# Mutating a nanobody against a bacterial DUF5615 protein

The target is a bacterial DUF5615 domain-containing protein, or possibly one domain of it.

Target sequence: MRVLFDQGTPAPLRHALIGHSVETAFELGWGTLQNGALIAAAEAEGFEVFVTTDKNLKYQQNLAGRRLAVVVLSTTSWPRIRAVTAKVLEAVESAHPGSFIEVSVE

Starting nanobody, numbered sequentially along the chain: QVQLVESGGGSVQAGGSLRLSCAASGYTDKRIHIGWFRQAPGKEREGVAALNVGLGIKYYADSVKGRFTVSLDNAKNTVYLQMNSLKPEDTALYYCAAGIPSGREYFVVEKYPYWGQGTQVTVSA

Predicted starting complex, target first:
């Protein structure tokens, strides 16, 4: 699947998403886009999954009817996320159009 | 033998909150998912929220994201569904279910062989 990371998602996580194409907002020149604009750009470019650390996204953006699947990580901490990269991969592979999935990271 | 017992249903006014409990026991497979499903009169049973217990991955239907939260209390072997900002359209019989759905099948009813008896949630305008 084509996966987009927002700026809060640690870039090294991409190496755990074997079999998926990962791009970051920074790499695409989208580093200044706010969540609504970022999600719209991702859908227009054919991204399938949006990985974010913004736990408040469910309140701030209307995701109803969007095809972009969302995977939310509960922390920005790479050391904590690194310990559970298999969980993140499973969440991404579980995604389908319109999915909203949260990965609890301790 | 997997056993599931729901509780916490009831009546509430729109905007209110309820917490459903699912006491789940008898499973040993770390791939077990506990799913919450609901069925309103005249409608098909639909997935609401689910938890991959071993991995801590939580799935939400579009209609309930931001309002409902699924969680696990390991000490009590109990999965909760916290329902906030309830609407009349949330009125349904709510079921707790257990199974091992693969990948994208986390809301596929046929992938859950074990079901509780259901608990009624009624939301009045």
């Amino acid at each position: 699947m084509r996966v987009l990371f927002d700026q809060g998602t640690p870039a090294p996580l991409r190496h755990a998403l074997i079999g998926h194409s990962v791009e970051t907002a920074f790499e695409l020149g989208w580093g200044t886009l706010q969540n609504g604009a970022l999600i719209a750009a991702a859908e227009a470019e054919g991204f399938e999954v949006f990985v974010t650390t913004d736990k408040n996204l469910k309140y701030q953006q209307n995701l109803a009817g969007r095809r972009l699947a969302v995977v939310v990580l509960s922390t920005t901490s790479w050391p904590r996320i690194r310990a559970v990269t298999a969980k993140v991969l499973e969440a991404v592979e579980s995604a389908h159009p319109g999915s909203f999935i949260e990965v609890s990271v301790e | 033998q997997v056993q599931l017992v729901e509780s916490g249903g009831g009546s509430v006014q729109a905007g209110g909150s309820l917490r459903l409990s699912c006491a789940a026991s008898g499973y040993t497979d770390k791939r077990i998912h506990i799913g919450w499903f609901r069925q309103a009169p005249g409608k098909e049973r639909e997935g609401v929220a689910a938890l991959n217990v071993g991995l801590g991955i939580k799935y939400y239907a579009d209609s309930v994201k931001g309002r409902f939260t699924v969680s696990l209390d390991n000490a009590k072997n109990t999965v909760y569904l916290q329902m906030n900002s309830l609407k009349p359209e949330d009125t349904a019989l709510y079921y707790c279910a257990a199974g091992i759905p693969s990948g994208r099948e986390y809301f596929v009813v046929e992938k859950y062989p074990y079901w509780g008896q259901g608990t009624q949630v009624t939301v009045s305008a």

All structures and binding effects described here come from computation, and none has been measured.

## CDR3 and the target helix

The first mutant, G103S in the nanobody's CDR3 loop, is a better predicted binder than the starting design. Having no side chain, the glycine holds the target only through a backbone hydrogen bond to S94, which sits in a helix. Serine keeps that bond, rests against S94 and adds a hydrogen bond to the target's E90, one helical turn away. The gain probably comes from giving this acidic side chain a polar partner. G103S is carried forward.

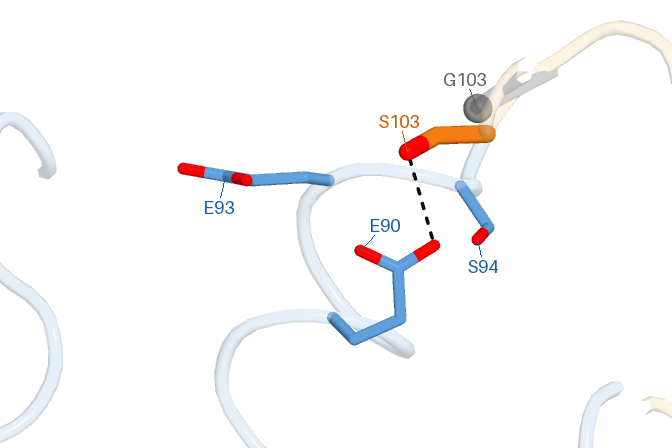
G103S is shown with the old residue in gray, the new side chain in orange and the target's E90, E93 and S94 in blue. In every panel, a dashed line is a polar contact in that particular model; the discussion ignores those that don't recur across predictions.

## CDR2 and the target strand

K58M, in CDR2, is predicted to improve binding over the best design so far. The nanobody's K58 pairs with the target's E102 backbone to backbone, as neighboring strands do in a sheet. Methionine preserves the pairing and also lays its side chain against E102. Nearby, a backbone hydrogen bond between the nanobody's G56 and the target's S104, seen in the starting design, forms again.

Removing a lysine beside a glutamate might look costly, but this lysine makes no salt bridge with it in the model. A flexible, nonpolar side chain seems to do more by lying along the strand. K58M joins G103S in the best design so far.

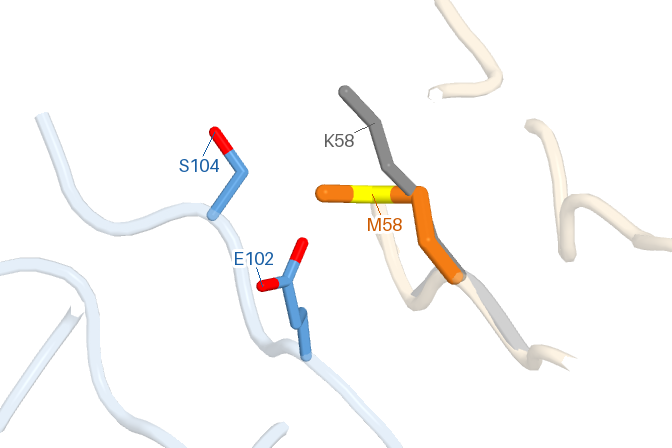
The K58M site is shown with the target's E102 and S104.

One residue along, the predicted effect of Y59T is strongly negative. The nanobody's Y59 rests on I101, a hydrophobic residue in the same target strand. The threonine mutant has no reliable modelled pose, so its contacts are unknown. A reasonable inference is that the short side chain cannot cover I101 as the aromatic ring does. The tyrosine stays.

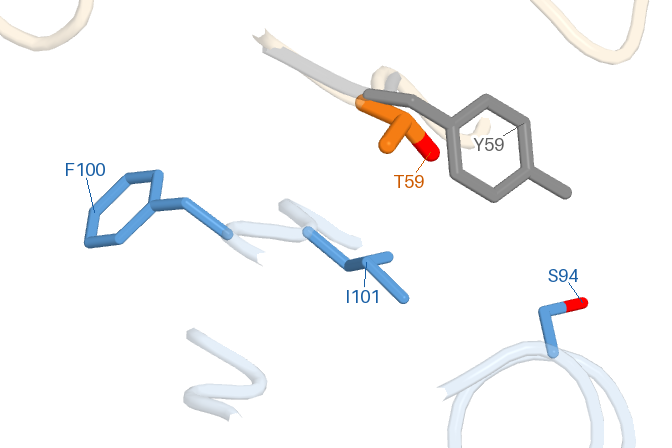
Y59T is laid onto the earlier design's pose, beside the target's S94, F100 and I101.

G56P, also in CDR2, comes out far behind the best design so far in the prediction. The nanobody's glycine makes the backbone hydrogen bond with the target's S104, just past the end of the strand. With proline, the complex cannot be modelled with confidence. Proline lacks an amide hydrogen and cannot adopt many of the backbone angles open to glycine, and either limitation could upset this pairing. The mutation is dropped.

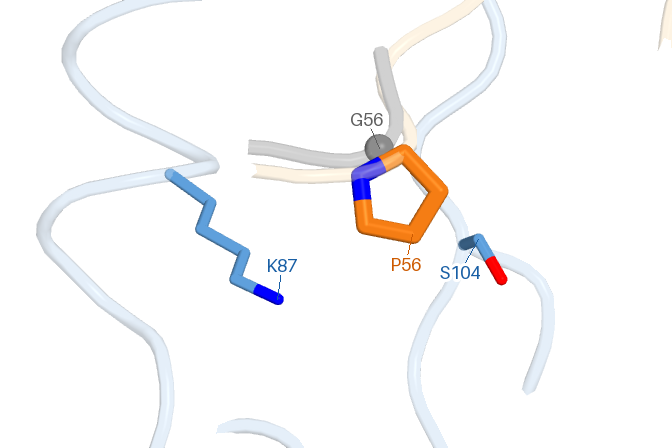
G56P is overlaid on the earlier design's pose, with the target's K87 and S104.

## The loops around the helix

In CDR3, S102R gives a much poorer predicted binder than the best design so far. The nanobody's S102 has no consistent contact with the target, and the mutant yields no trustworthy pose, so the contacts do not explain the result. A large, charged side chain may alter the shape of the loop, but that is a guess. The serine is kept, a reminder that a residue can matter without touching the target.

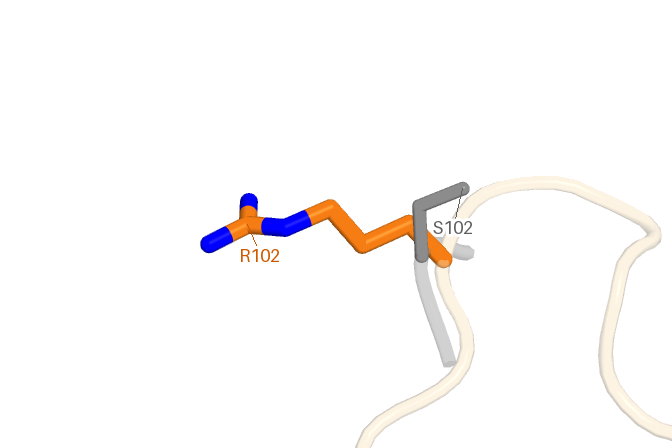
S102R is placed on the earlier design's pose, with no target residue near enough to be drawn.

The CDR3 mutation R104I is predicted to be very harmful. The nanobody's R104 lies against the target's S94 and H96, where the helix gives way to a loop, and forms a hydrogen bond to the backbone of A95. No dependable binding pose emerges for the mutant. Isoleucine is shorter, branched and unable to donate a side-chain hydrogen bond, which probably makes it a poor match for the exposed backbone at the end of a helix. Arginine remains.

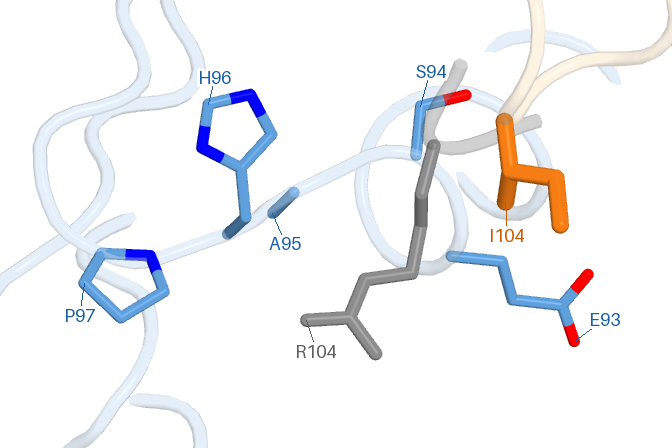
R104I is shown with the target's E93, S94, A95, H96 and P97.

L55V, a conservative change in CDR2, is predicted to impair binding severely. The nanobody's leucine sits against K87 and E90 on the target helix. Both are charged at their tips, but their side chains also contain carbon stretches that a hydrophobic group can cover. The valine mutant's placement is too uncertain to read contacts from. Valine is a carbon shorter and branches closer to the backbone, so it may lack the necessary reach. The best design so far keeps L55.

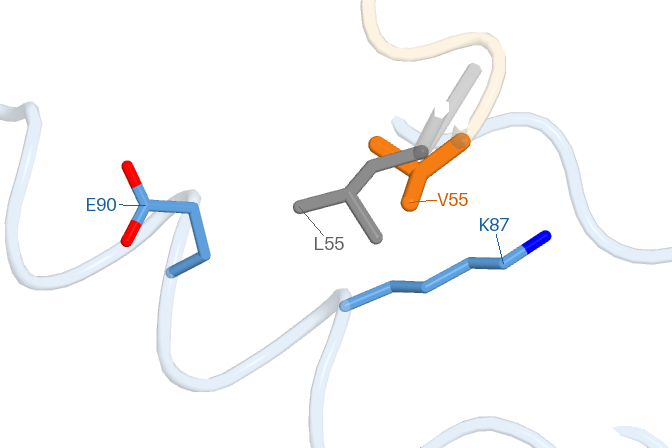
L55V is superimposed on the earlier design's pose, next to the target's K87 and E90.

Back in CDR3, S103K comes out ahead of the best design so far in the prediction. The serine offers a hydrogen bond to the target's E90, along with packing and a backbone hydrogen bond at S94. Lysine retains the S94 contacts, stretches along E90 and E93, and forms salt bridges with both. These glutamates make an acidic patch on one face of the helix, a natural partner for a long, positively charged side chain.

The nanobody's framework contacts shift too. Its D62 leaves the target's A64 and forms a salt bridge with R66, while its K65 ends up near that same arginine, a potentially repulsive pairing. The local charge match is the simplest explanation for the gain, though these shifts may play a part. S103K is carried forward alongside K58M.

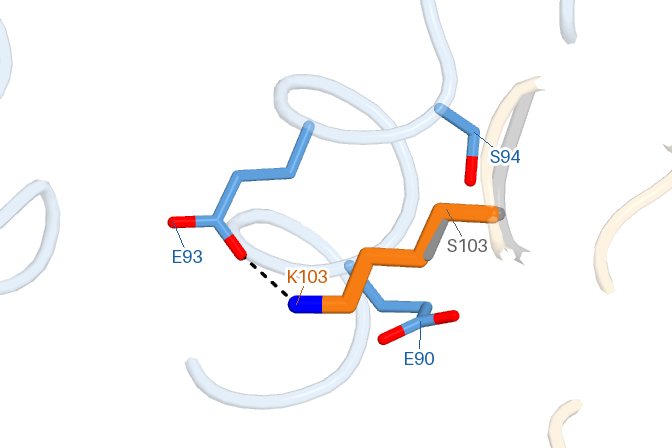
S103K is shown with the target's E90, E93 and S94.

## CDR3 along the helix and the loop beyond it

Y106W, further along CDR3, is a far poorer predicted binder than the best design so far. The nanobody's Y106 rests against the target's S94 and H96 and makes hydrogen bonds to H96 and S99. With tryptophan, the prediction settles on no convincing pose. The larger ring system may not fit, and it has no hydroxyl to reproduce the tyrosine's polar contacts. The mutation is set aside.

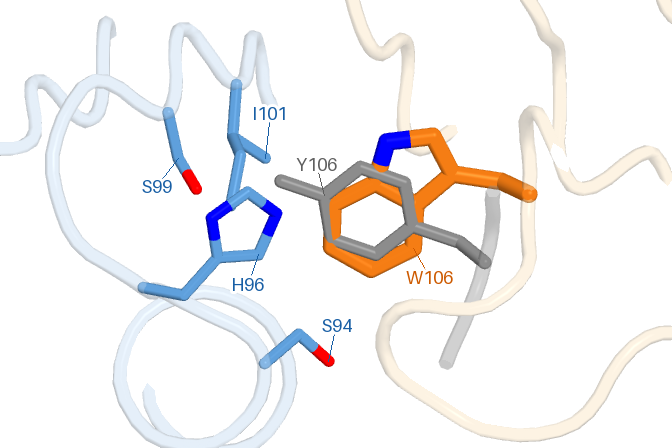
Y106W is shown among the target's S94, H96, S99 and I101.

For Y106F, the predicted effect is also strongly negative. Phenylalanine still lies against the target's S94 and H96, but the hydrogen bonds to H96 and S99 are gone. In the framework, D62 and K65 move from the target's R66 to hydrogen bonds with the backbone of its G65 and L63, respectively.

This comparison is informative because the two side chains differ only by a hydroxyl group. Even allowing for the framework shift, it suggests that ring packing alone is not enough and that the hydroxyl is an important anchor. Tyrosine is retained.

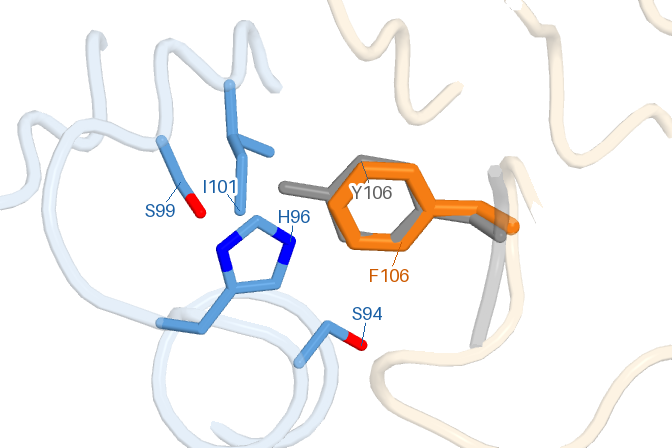
Y106F is shown with the target's S94, H96, S99 and I101.

K103N comes out behind the lysine design in the prediction. Asparagine still touches the target's E93 and S94 and keeps the backbone hydrogen bond to S94, but it loses contact with E90 and makes no salt bridges. The framework rearranges as it does in Y106F, giving up the salt bridge between the nanobody's D62 and the target's R66. A short, neutral amide appears to serve the acidic patch less well than lysine does, and K103 stays.

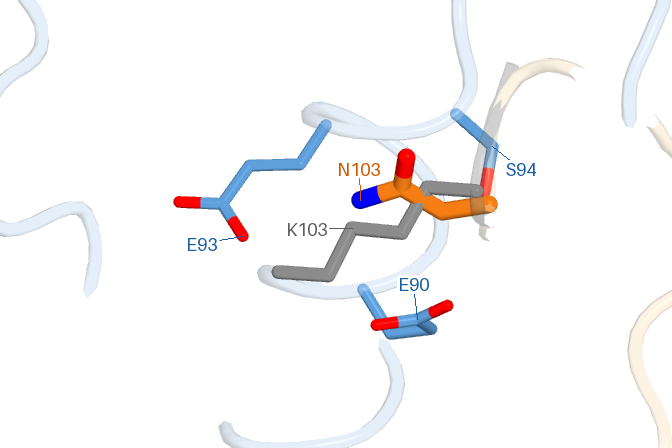
K103N is shown facing the target's E90, E93 and S94.

Y106S is predicted to impair binding greatly relative to the best design so far. In place of the tyrosine's contacts with the target's S94, H96 and S99, there is no reliable pose to inspect. Serine has a hydroxyl, but holds it close to the backbone, with no ring to pack or carry it outward. Together with the tryptophan and phenylalanine mutants, this suggests that the site needs both the ring and the hydroxyl at its tip. Y106 is again kept.

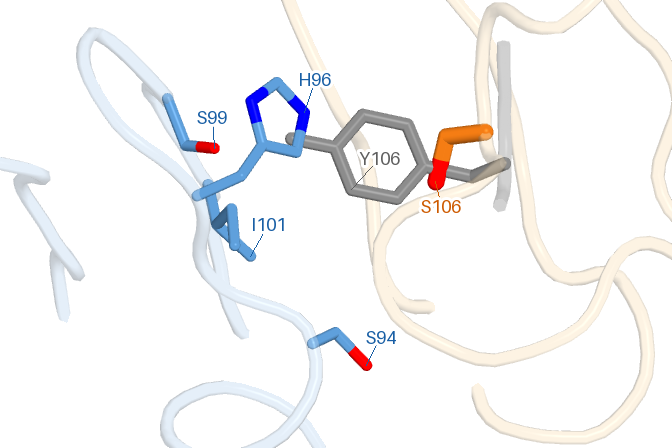
Y106S is shown beside the target's S94, H96, S99 and I101.

R104H is predicted to be harmful, though less so than isoleucine is at this position. Like arginine, histidine touches the target's S94 and hydrogen bonds to the backbone of A95. It even adds bonds to the backbone of E93 and S94, but it no longer packs against H96.

The extra hydrogen bonds do not translate into a better prediction. Arginine's reach to H96 may matter more, as may its positive charge, which is well suited to the end of a helix where backbone carbonyls point outward. Both replacements give up that length and reliable charge. The design keeps R104.

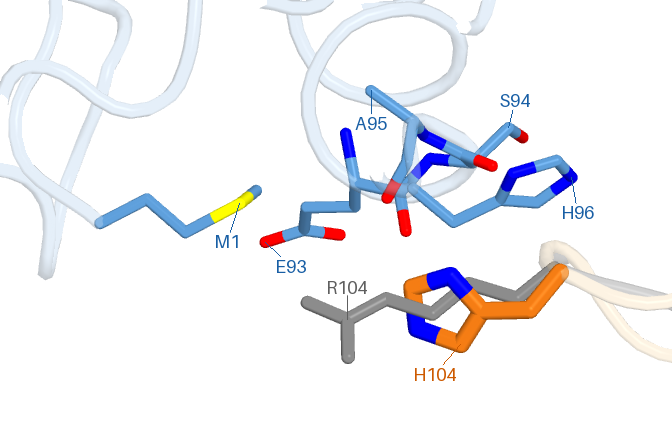
R104H is shown with the target's M1, E93, S94, A95 and H96.

## CDR1

K30S is predicted to be harmless, coming out about level with the best design so far. Neither the lysine nor the serine at this CDR1 position makes lasting contact with the target, which fits the lack of an effect. With no predicted advantage, the mutation is not carried forward.

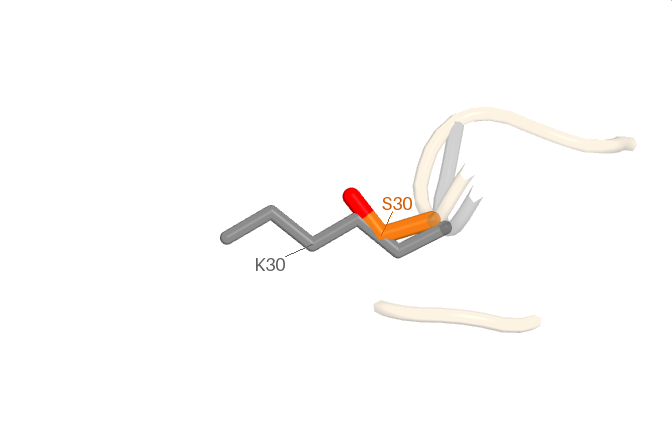
K30S is shown on its own, as no target residue lies close enough to be drawn.

## The helix face and the neighboring strand

In CDR3, K103H is a poorer predicted binder than the best design so far. Histidine hydrogen bonds to the target's E90 and touches E93, but lysine's salt bridges disappear, as do its contacts with S94. The nanobody's D62 again trades the target's R66 for the backbone of G65, and the nanobody's K65 moves away from R66.

Histidine is shorter than lysine and mostly uncharged at neutral pH. Across the residues tried here, a polar group seems useful, but a positive charge that reaches both glutamates seems better still. Lysine stays.

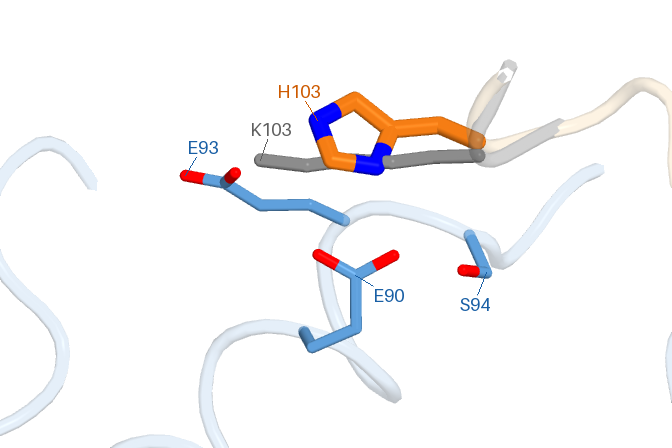
K103H is shown with the target's E90, E93 and S94.

The CDR2 mutation I57H comes out behind the best design so far in the prediction. The nanobody's isoleucine sits on E90 and A91 of the target helix. Histidine keeps A91, loses E90, and picks up packing with the target's K87 and V103, plus a hydrogen bond to the K87 backbone.

Those gains come with losses elsewhere. The nanobody's G56 no longer pairs with the target's S104, and D62 gives up its salt bridge to R66 for contacts with the target's A64 and G65. A polar ring may fit poorly in this largely nonpolar spot between helix and strand, disturbing the adjacent backbone pairing. I57 is retained.

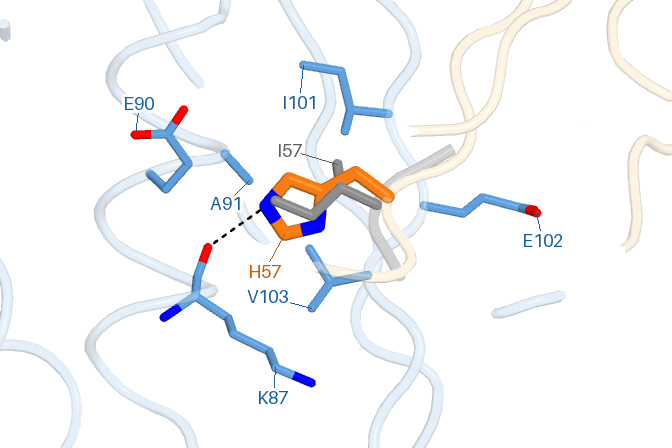
I57H is shown among the target's K87, E90, A91, I101, E102 and V103.

Y59T, now made in the design carrying K103, is again predicted to be very harmful. As before, the nanobody's tyrosine covers the target's I101, and the threonine mutant cannot be placed with confidence. The salt bridges in CDR3 apparently cannot make up for losing this ring, and the mutation is discarded.

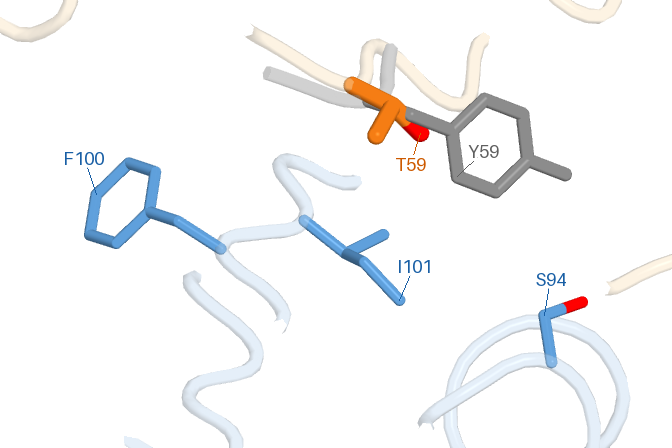
Y59T is shown with the target's S94, F100 and I101.

## What this target wants from a binder

The best design overall differs from the start by K58M and G103K, the latter reached by way of serine. It is a far better predicted binder than the starting nanobody, and its interface is modelled with confidence.

Final sequence: QVQLVESGGGSVQAGGSLRLSCAASGYTDKRIHIGWFRQAPGKEREGVAALNVGLGIMYYADSVKGRFTVSLDNAKNTVYLQMNSLKPEDTALYYCAAGIPSKREYFVVEKYPYWGQGTQVTVSA

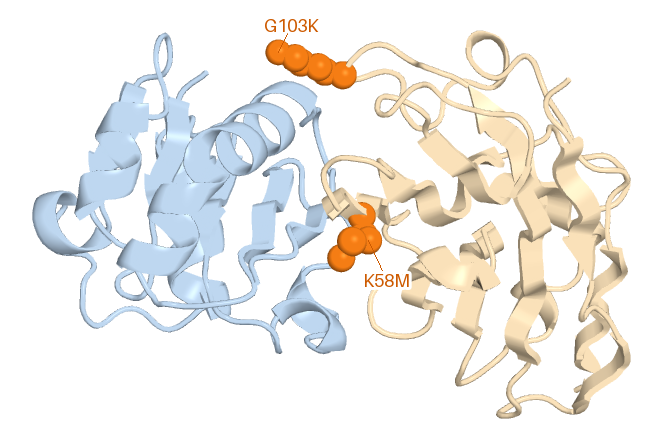
The final complex is shown with the target in pale blue, the nanobody in pale orange and the side chains that differ from the start as orange spheres.

The predictions favor a binder that pairs with the target's strand while gripping the helix beside it. Along the strand, the nanobody's G56, M58 and Y60 make backbone hydrogen bonds with the target's S104, E102 and F100, respectively. The favored side chains here offer nonpolar surface: methionine at 58 against E102, tyrosine at 59 over I101, and leucine at 55 and isoleucine at 57 against the helix. Y60 and the framework residues D62 and K65 are never mutated, so their side-chain preferences remain open.

In CDR3, the predictions favor charged and polar groups with enough reach. That means lysine at 103 for the target's E90 and E93, arginine at 104 for the end of the helix and H96, and tyrosine at 106, with its ring against S94 and H96 and its hydroxyl available to H96 and S99.

They argue against shortening the side chains at nanobody positions 55, 59, 103 and 104, and against proline at 56, histidine at 57 or arginine at 102. Replacing Y106 is disfavored too, even when the only change is the loss of its hydroxyl.